The target is an antitoxin Xre/MbcA/ParS toxin-binding domain-containing protein from Pseudomonas.

Target sequence: MKKQDIRNTIDRQPSKVFFDALAVWPDSVAATDLINRRLEVSFYHDLALLFGLTSKSLFALLGIPASAQRRWAKSGQLTVGESDYAYRQALAMRDALALFEGDKEGTITWLNQPNRALDQVPPVSLLSTFAGMGILEALIWKIENGVNL

Starting nanobody, numbered sequentially along the chain: QVQLVESGGGSVQAGGSLRLSCAASGSTSSIKMVGWFRQAPGKEREGVAALVIKAYAIYYANSVKGRFTVSLDNAKNTVYLQMNSLKPEDTALYYCAAGERRRVSGLRPSLFDYWGQGTQVTVSA

In silico complex, binder last:
Amino acid sequence: MKKQDIRNTIDRQPSKVFFDALAVWPDSVAATDLINRRLEVSFYHDLALLFGLTSKSLFALLGIPASAQRRWAKSGQLTVGESDYAYRQALAMRDALALFEGDKEGTITWLNQPNRALDQVPPVSLLSTFAGMGILEALIWKIENGVNL
Amino acid sequence: QVQLVESGGGSVQAGGSLRLSCAASGSTSSIKMVGWFRQAPGKEREGVAALVIKAYAIYYANSVKGRFTVSLDNAKNTVYLQMNSLKPEDTALYYCAAGERRRVSGLRPSLFDYWGQGTQVTVSA
Repeated sequence: MKKQDIRNTIDRQPSKVFFDALAVWPDSVAATDLINRRLEVSFYHDLALLFGLTSKSLFALLGIPASAQRRWAKSGQLTVGESDYAYRQALAMRDALALFEGDKEGTITWLNQPNRALDQVPPVSLLSTFAGMGILEALIWKIENGVNL
Repeated sequence: QVQLVESGGGSVQAGGSLRLSCAASGSTSSIKMVGWFRQAPGKEREGVAALVIKAYAIYYANSVKGRFTVSLDNAKNTVYLQMNSLKPEDTALYYCAAGERRRVSGLRPSLFDYWGQGTQVTVSA
């Protein structure tokens, strides 16, 4: 089969660049270098692919402003600040996906449901701030390590 | 091993309510999810609802959404199924199930490792 035909007959996969970025230790100088070089908008498209979502659905899920989406459509690139958020969001979402052993639909359902461990706040609403992402990361760690909530 | 014991089944007229209980005992520390299944005579066992413990992710079959509610009482190691607005089509043997994995998409029986003996629910017209 041609290379293009192979891609047409299997589900689209996130790029190697995307997975390489996620493999970087988040508290390392390498992570800071990655963020300062600015992520491409394709990073969000790859994150959508990881969850079996369209980019439109992912942006709606994360509450990404329409103005940012229009700017990215023209420039192809996030700002440094936007790259910082996108990288951290992707790590948290990957950790949520791992919590559910790769169950994309189950993970998205969990992210959108009000959660009693979060005073009925849905986990997805915590992805909009660094403080919220810290809370969500800690929650995932507690669930994985058997800590009662 | 984990043992699951259902209770609360019975007969009710259409539009009525029942609350099923499932008490878990034994070595329950590895259990990561609980769920409810049902089987009508001559049919395959089908998923009704599931709950991922601690994460509180809750999943329902489309046929029961808005009518059934699953819940957990950790202190009693007991999972409940509140069934409201019951229909004759809900008539079945209801099973409690427990699993050691956090995969619940499709509510497939193969995702669950432990099963109760079932409690009968009969809904008359």

All structures and effects on binding described here are computed predictions, not measurements.

## Design 1: A57G

Ala57, in the binder's CDR2, rests against the target's Phe100 and Trp110. Removing its methyl group with A57G is predicted to strengthen binding.

Gly57 only grazes the target's Trp110 and Gln113, so added contact does not explain the gain. Glycine may let the loop settle closer to the target, or allow a backbone conformation that alanine disfavors. This design becomes the baseline, against which the next is compared.

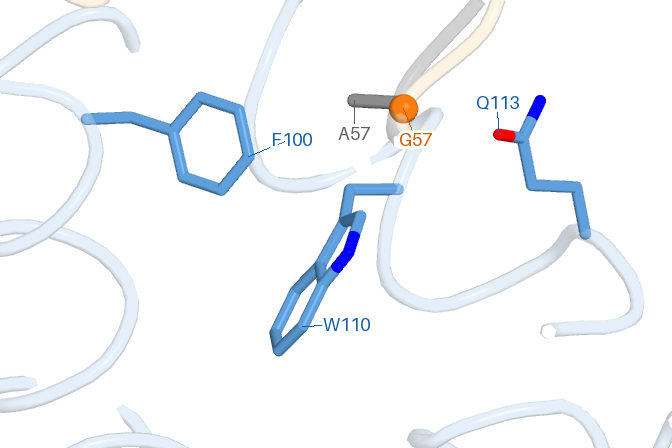
A57G beside the target's Phe100, Trp110 and Gln113, with the old side chain in gray, the new one in orange and target residues in blue. Dashes in these pictures mark polar contacts in a single prediction; the text counts only contacts that most of the models share.

## Design 2: M33K and G106P

Neither Met33 in the binder's CDR1 nor Gly106 in its CDR3 touches the target consistently. Together, M33K and G106P give stronger predicted binding.

The new residues also stay clear of the target, but contacts shift elsewhere. Binder Ala55 reaches target Ile143, and binder Ser105 meets target Glu105 while losing a hydrogen bond to Asp103. Proline restricts the backbone and may help shape CDR3, although its effect cannot be separated from the lysine's. Both replacements enter the baseline.

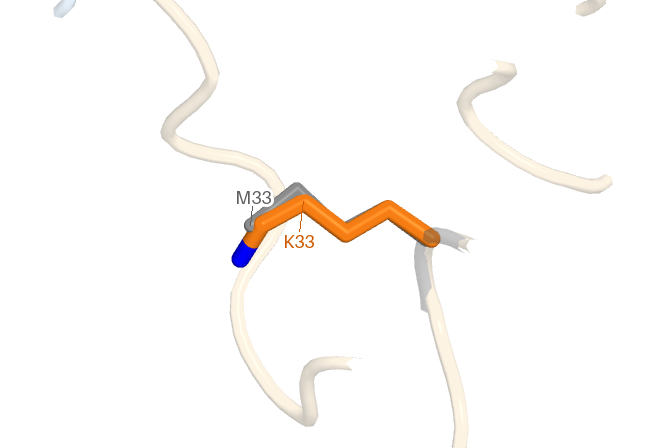
The binder's M33K replacement, with no target residue near enough to be drawn.

## Design 3: Y56L

The binder's Tyr56, in CDR2, lies against Arg116 and Ala117 in a target loop. Y56L is predicted to weaken binding greatly.

Leu56 sits instead among the target's hydrophobic Leu99, Phe100, Trp110 and Ile143. Meanwhile, binder Val52 loses its packing against Phe100, and Ala55 its packing against Trp110 and Ile143. Leucine seems to rearrange CDR2, displacing its neighbors and abandoning a surface better suited to a flat ring. The baseline keeps tyrosine.

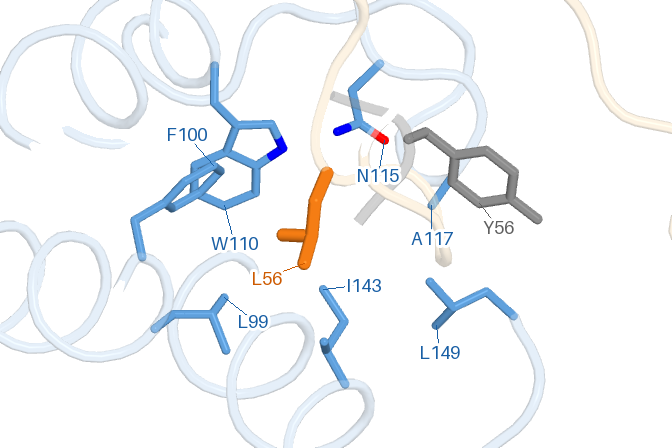
Y56L with target residues including Leu99, Phe100, Trp110, Ala117 and Ile143.

## Design 4: S105T

Ser105, in the binder's CDR3, touches target Glu105 and forms a backbone hydrogen bond to target Asp103. With S105T, the prediction is for stronger binding.

Thr105 preserves these interactions, adds hydrogen bonds to Asp103 and the backbone of target Gly106, and fits against that glycine. Binder Arg102 loses contact with target Phe100. Threonine's extra methyl group probably fills space at the helix surface while orienting the hydroxyl for hydrogen bonding. The replacement is carried forward.

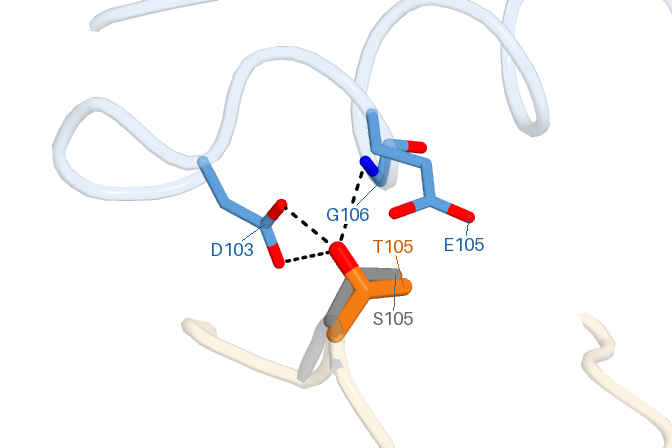
S105T beside the target's Asp103, Glu105 and Gly106.

## Design 5: I58V and V104L

Two binder residues that engage the target through their backbones change here: Ile58 in CDR2, hydrogen bonded to Gln113, and Val104 in CDR3, hydrogen bonded to Asp103. Predicted binding is much weaker with I58V and V104L.

Both hydrogen bonds survive, although binder Thr105 no longer nestles against target Gly106. The contacts hardly account for so large a loss. Either side chain might help support its own loop, and the baseline retains both originals.

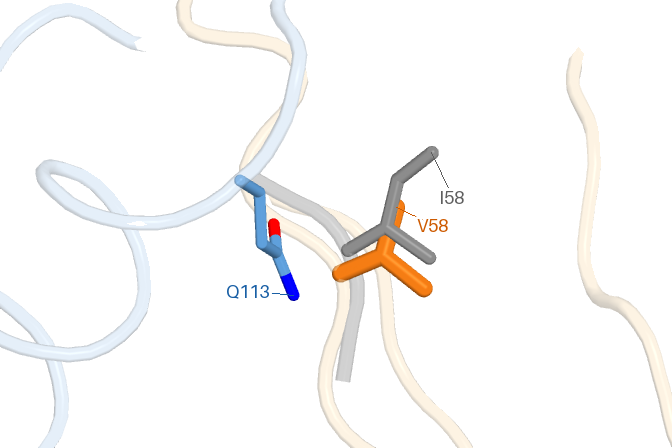
I58V next to the target's Gln113.

## Design 6: G57F and T105S

Binder Gly57 skims the target's Trp110 and Gln113, while Thr105 engages its Asp103, Glu105 and Gly106. Combining G57F with the reversion T105S is predicted to weaken binding.

Phe57 spreads across the target's Phe100, Gly106, Thr109, Trp110 and Gln113, and binder Tyr59 shifts from Gly106 to Glu105. Ser105 keeps the hydrogen bonds but lacks threonine's snug fit against Gly106. The large ring may crowd Tyr59, but the return to serine could itself explain the loss. Neither replacement is kept.

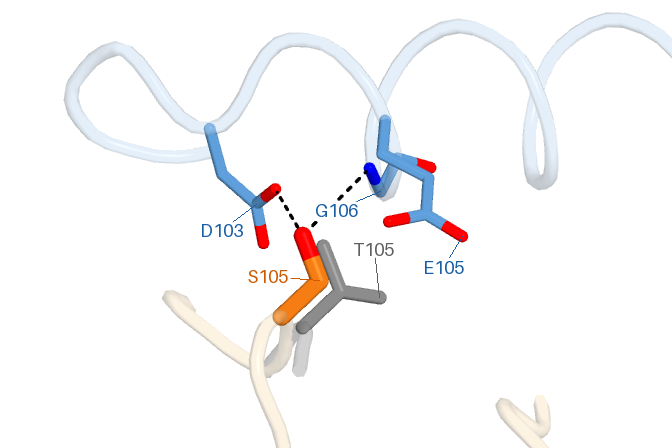
T105S with the target's Asp103, Glu105 and Gly106.

## Design 7: V52L and Y56E

In the binder's CDR2, Val52 contacts target Phe100, and Tyr56 covers target Arg116 and Ala117. The pair V52L and Y56E sharply weakens predicted binding.

Leu52 still meets Phe100. Glu56 forms a salt bridge with Arg116 and a hydrogen bond to its backbone, but leaves Ala117, and binder Thr105 loses its packing against target Gly106. An exposed salt bridge may be poor compensation for an aromatic ring, although the larger residue at 52 could also be responsible. The baseline stands.

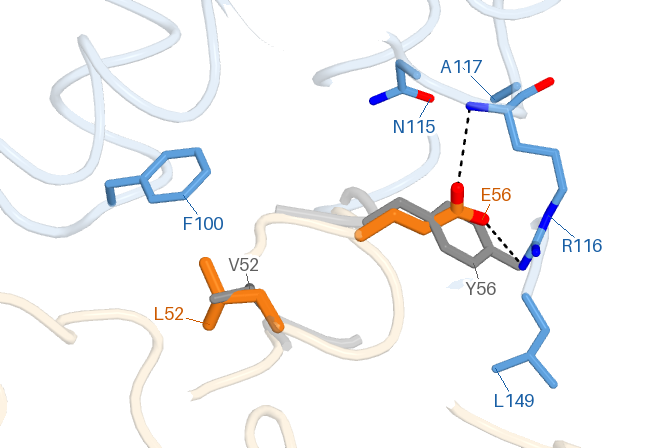
Y56E and V52L with target residues including Phe100, Arg116 and Ala117.

## Design 8: A55I and R103Y

Binder Ala55, in CDR2, touches the target's Trp110 and Ile143 and makes backbone hydrogen bonds to Trp110 and Asn115. Binder Arg103, in CDR3, bonds to the backbone of target Glu101 and leans on Asp103. A55I with R103Y leaves predicted binding about the same.

Ile55 keeps alanine's interactions and extends to the target's Leu99 and Phe100. Tyr103 lies along target Glu101, Gly102 and Asp103 without the hydrogen bond. Both changes may be neutral, or their effects may cancel. Neither is carried forward.

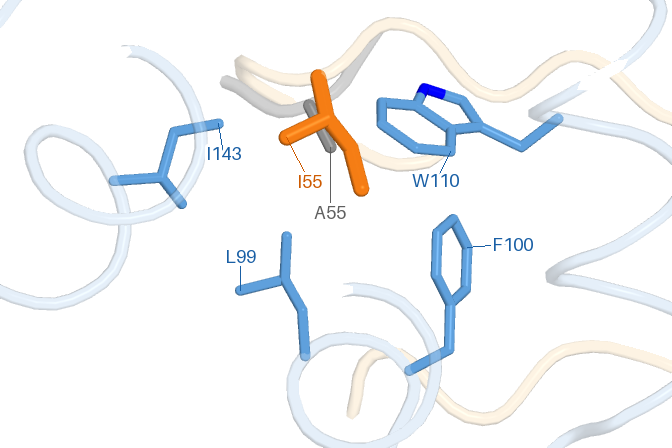
A55I among the target's Leu99, Phe100, Trp110 and Ile143.

## Design 9: G57E

The binder's Gly57 has only glancing contact with target Trp110 and Gln113. On its own, G57E is predicted to weaken binding substantially.

Glu57 presses against the target's Phe100, Gly106 and Trp110, and binder Thr105 loses its packing against Gly106. A carboxylate is probably costly to shield from water on this nonpolar surface, where it finds no charged partner. The results with alanine and phenylalanine are also consistent with a site that favors minimal bulk. Glycine stays.

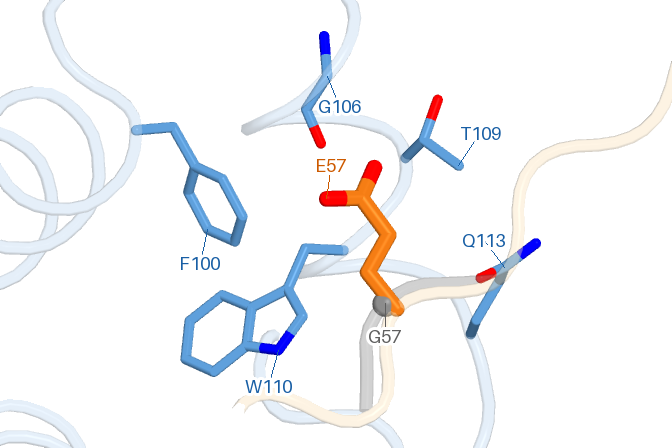
G57E with the target's Phe100, Gly106, Thr109, Trp110 and Gln113.

## Design 10: Y59R

Tyr59, in the binder's CDR2, lies on the target helix at Gly106 and Thr109 and forms a hydrogen bond to the Gly106 backbone. A large drop in predicted binding follows Y59R.

Arg59 trades these contacts for a salt bridge with target Glu105. Binder Thr105 also lets go of Gly106, and new contacts from binder Lys54 to target Ile143 and Gly146 do not make up the difference. Glycine leaves the helix backbone accessible, which likely suits a flat ring bearing a hydroxyl better than a flexible charged chain. Tyrosine is retained.

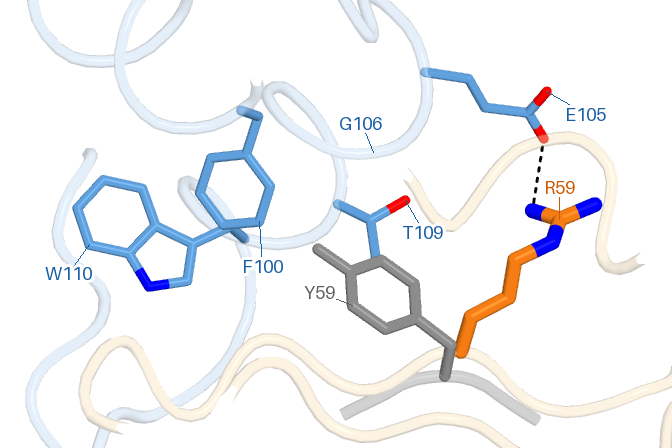
Y59R with target residues including Glu105, Gly106 and Thr109.

## Design 11: V104L and T105I

The binder's Val104 and Thr105 both make backbone hydrogen bonds to target Asp103. Thr105 also bonds to Asp103 and Gly106 through its side chain and touches Glu105. V104L together with T105I is predicted to weaken binding severely.

The modelled complex is too uncertain for contacts to be assigned. Isoleucine lacks the hydroxyl shared by serine and threonine, which may matter at this polar site. However, V104L also appears in the much weaker design 5, so the blame cannot be placed on T105I alone. The baseline is unchanged.

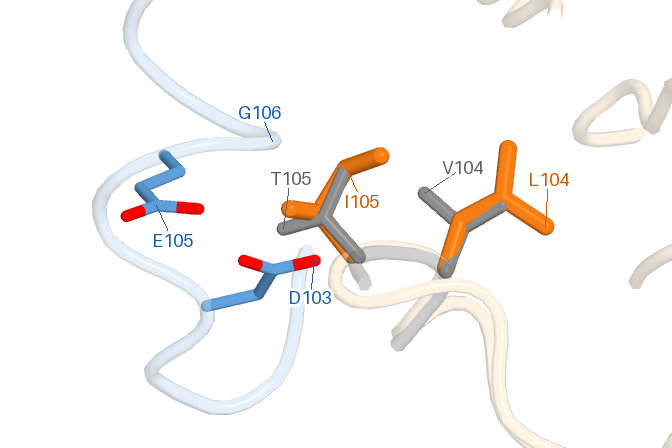
T105I and V104L, drawn with the target's Asp103, Glu105 and Gly106.

## Design 12: Y56K and R101V

Binder Tyr56 rests on target Arg116 and Ala117, and Arg101 in the binder's CDR3 forms a salt bridge with target Glu101. The design carrying Y56K and R101V has weaker predicted binding.

Lys56 merely brushes the target loop from Gln113 to Ala117, and Val101 touches Glu101 without pairing with its charge. The missing ring, a positive charge near Arg116 and the lost salt bridge are all plausible causes. Both replacements are set aside.

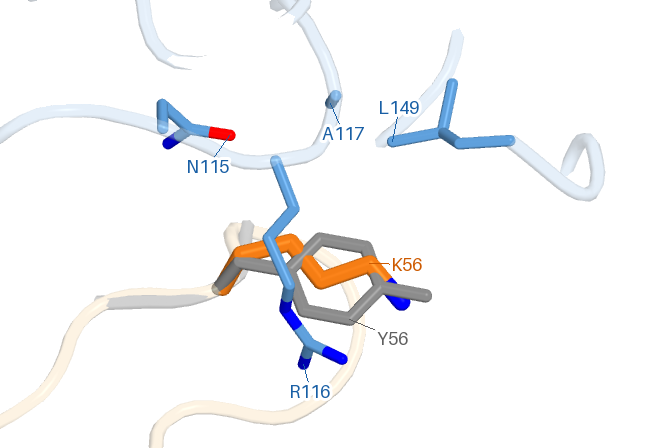
Y56K near the target's Asn115, Arg116, Ala117 and Leu149.

## Design 13: R103S

Binder Arg103 forms a hydrogen bond to the backbone of target Glu101 and lies against Asp103. Shortening it with R103S makes little difference to predicted binding.

Ser103 has only faint contact with the target's Phe100, Glu101 and Asp103. As design 8 also suggests, arginine's interactions here appear dispensable despite the acidic surroundings. With no clear gain, the baseline keeps it.

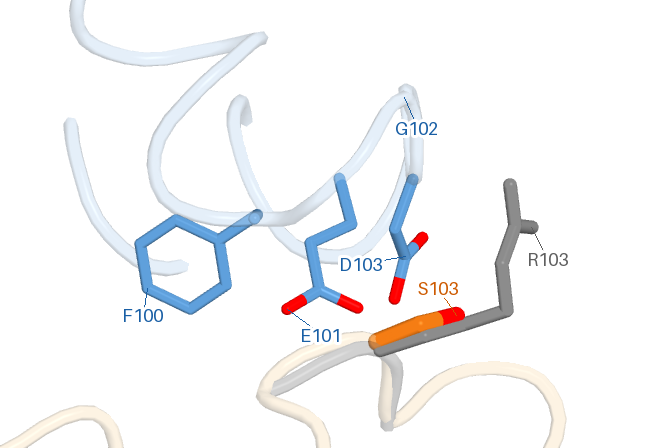
R103S beside the target's Phe100, Glu101, Gly102 and Asp103.

## Design 14: Y56F

Y56F removes the hydroxyl from binder Tyr56, whose ring sits on target Arg116 and Ala117. Predicted binding is essentially unchanged.

Phe56 contacts the same residues. Given the losses in designs with leucine, glutamate or lysine here, the aromatic ring seems to be the useful feature, perhaps because it offers a broad face to the arginine. Tyrosine remains in the baseline.

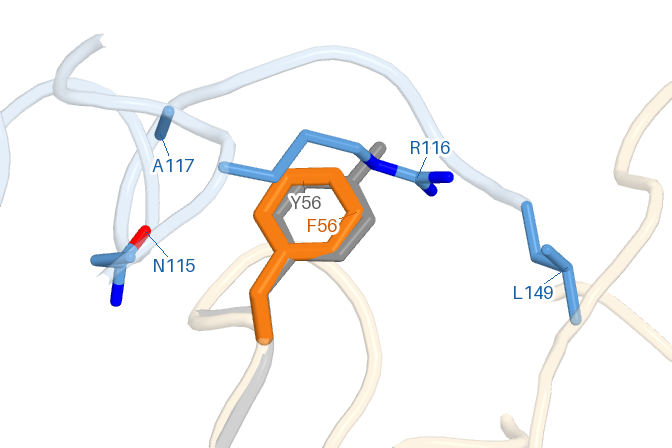
Y56F with the target's Asn115, Arg116, Ala117 and Leu149.

## Design 15: R102Y

In the baseline, Arg102 of the binder's CDR3 touches target Leu99 and makes a backbone hydrogen bond to target Glu101. R102Y is predicted to bind about equally well.

Tyr102 contacts the target's Leu99, Glu101 and Ile143, but the hydrogen bond is gone. Added packing may offset that loss, and a positive charge seems unnecessary here. The replacement is not adopted.

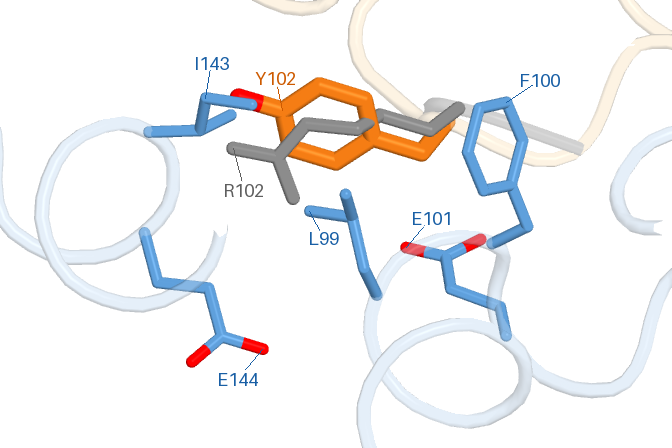
R102Y with target residues including Leu99, Glu101 and Ile143.

## What the predictions favor

The best design overall is design 4, which combines M33K, A57G, S105T and G106P. It has a confidently modelled interface and is predicted to bind much more strongly than the starting nanobody.

Final sequence: QVQLVESGGGSVQAGGSLRLSCAASGSTSSIKKVGWFRQAPGKEREGVAALVIKAYGIYYANSVKGRFTVSLDNAKNTVYLQMNSLKPEDTALYYCAAGERRRVTPLRPSLFDYWGQGTQVTVSA

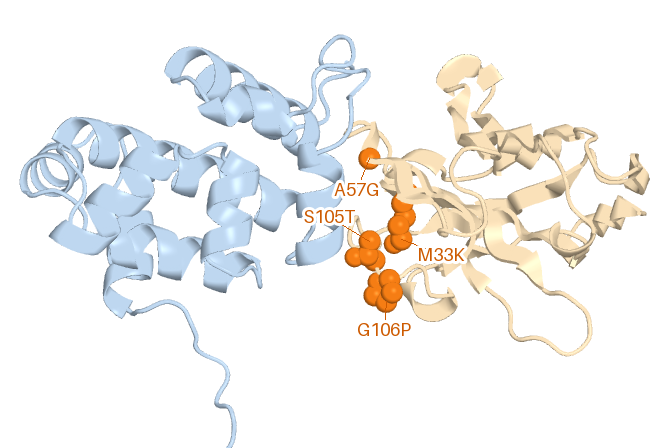
The final complex, with the target in pale blue, the binder in pale orange and side chains that differ from the start as orange spheres.

In CDR2, the predictions favor glycine at 57, an aromatic ring at 56 against the target's Arg116 and Ala117, and tyrosine at 59 against its Gly106 and Thr109. Binder Val52 and Ala55 meet the target's hydrophobic Phe100, Trp110 and Ile143, while the backbones of Ala55 and Ile58 supply hydrogen bonds.

In CDR3, they favor threonine at 105, whose hydroxyl and methyl groups suit the target's Asp103 and Gly106. Binder positions 102 and 103 tolerate quite different side chains. Val52, Ile58, Arg101 and Val104 are prudent to keep, although each was replaced only alongside another residue. Likewise, the binder's Lys33 and Pro106 are supported only as a pair.

The predictions argue against adding bulk or charge at binder position 57, giving up the rings at 56 and 59 even for a salt bridge, and disturbing the fit of Val104 and Thr105 against the target.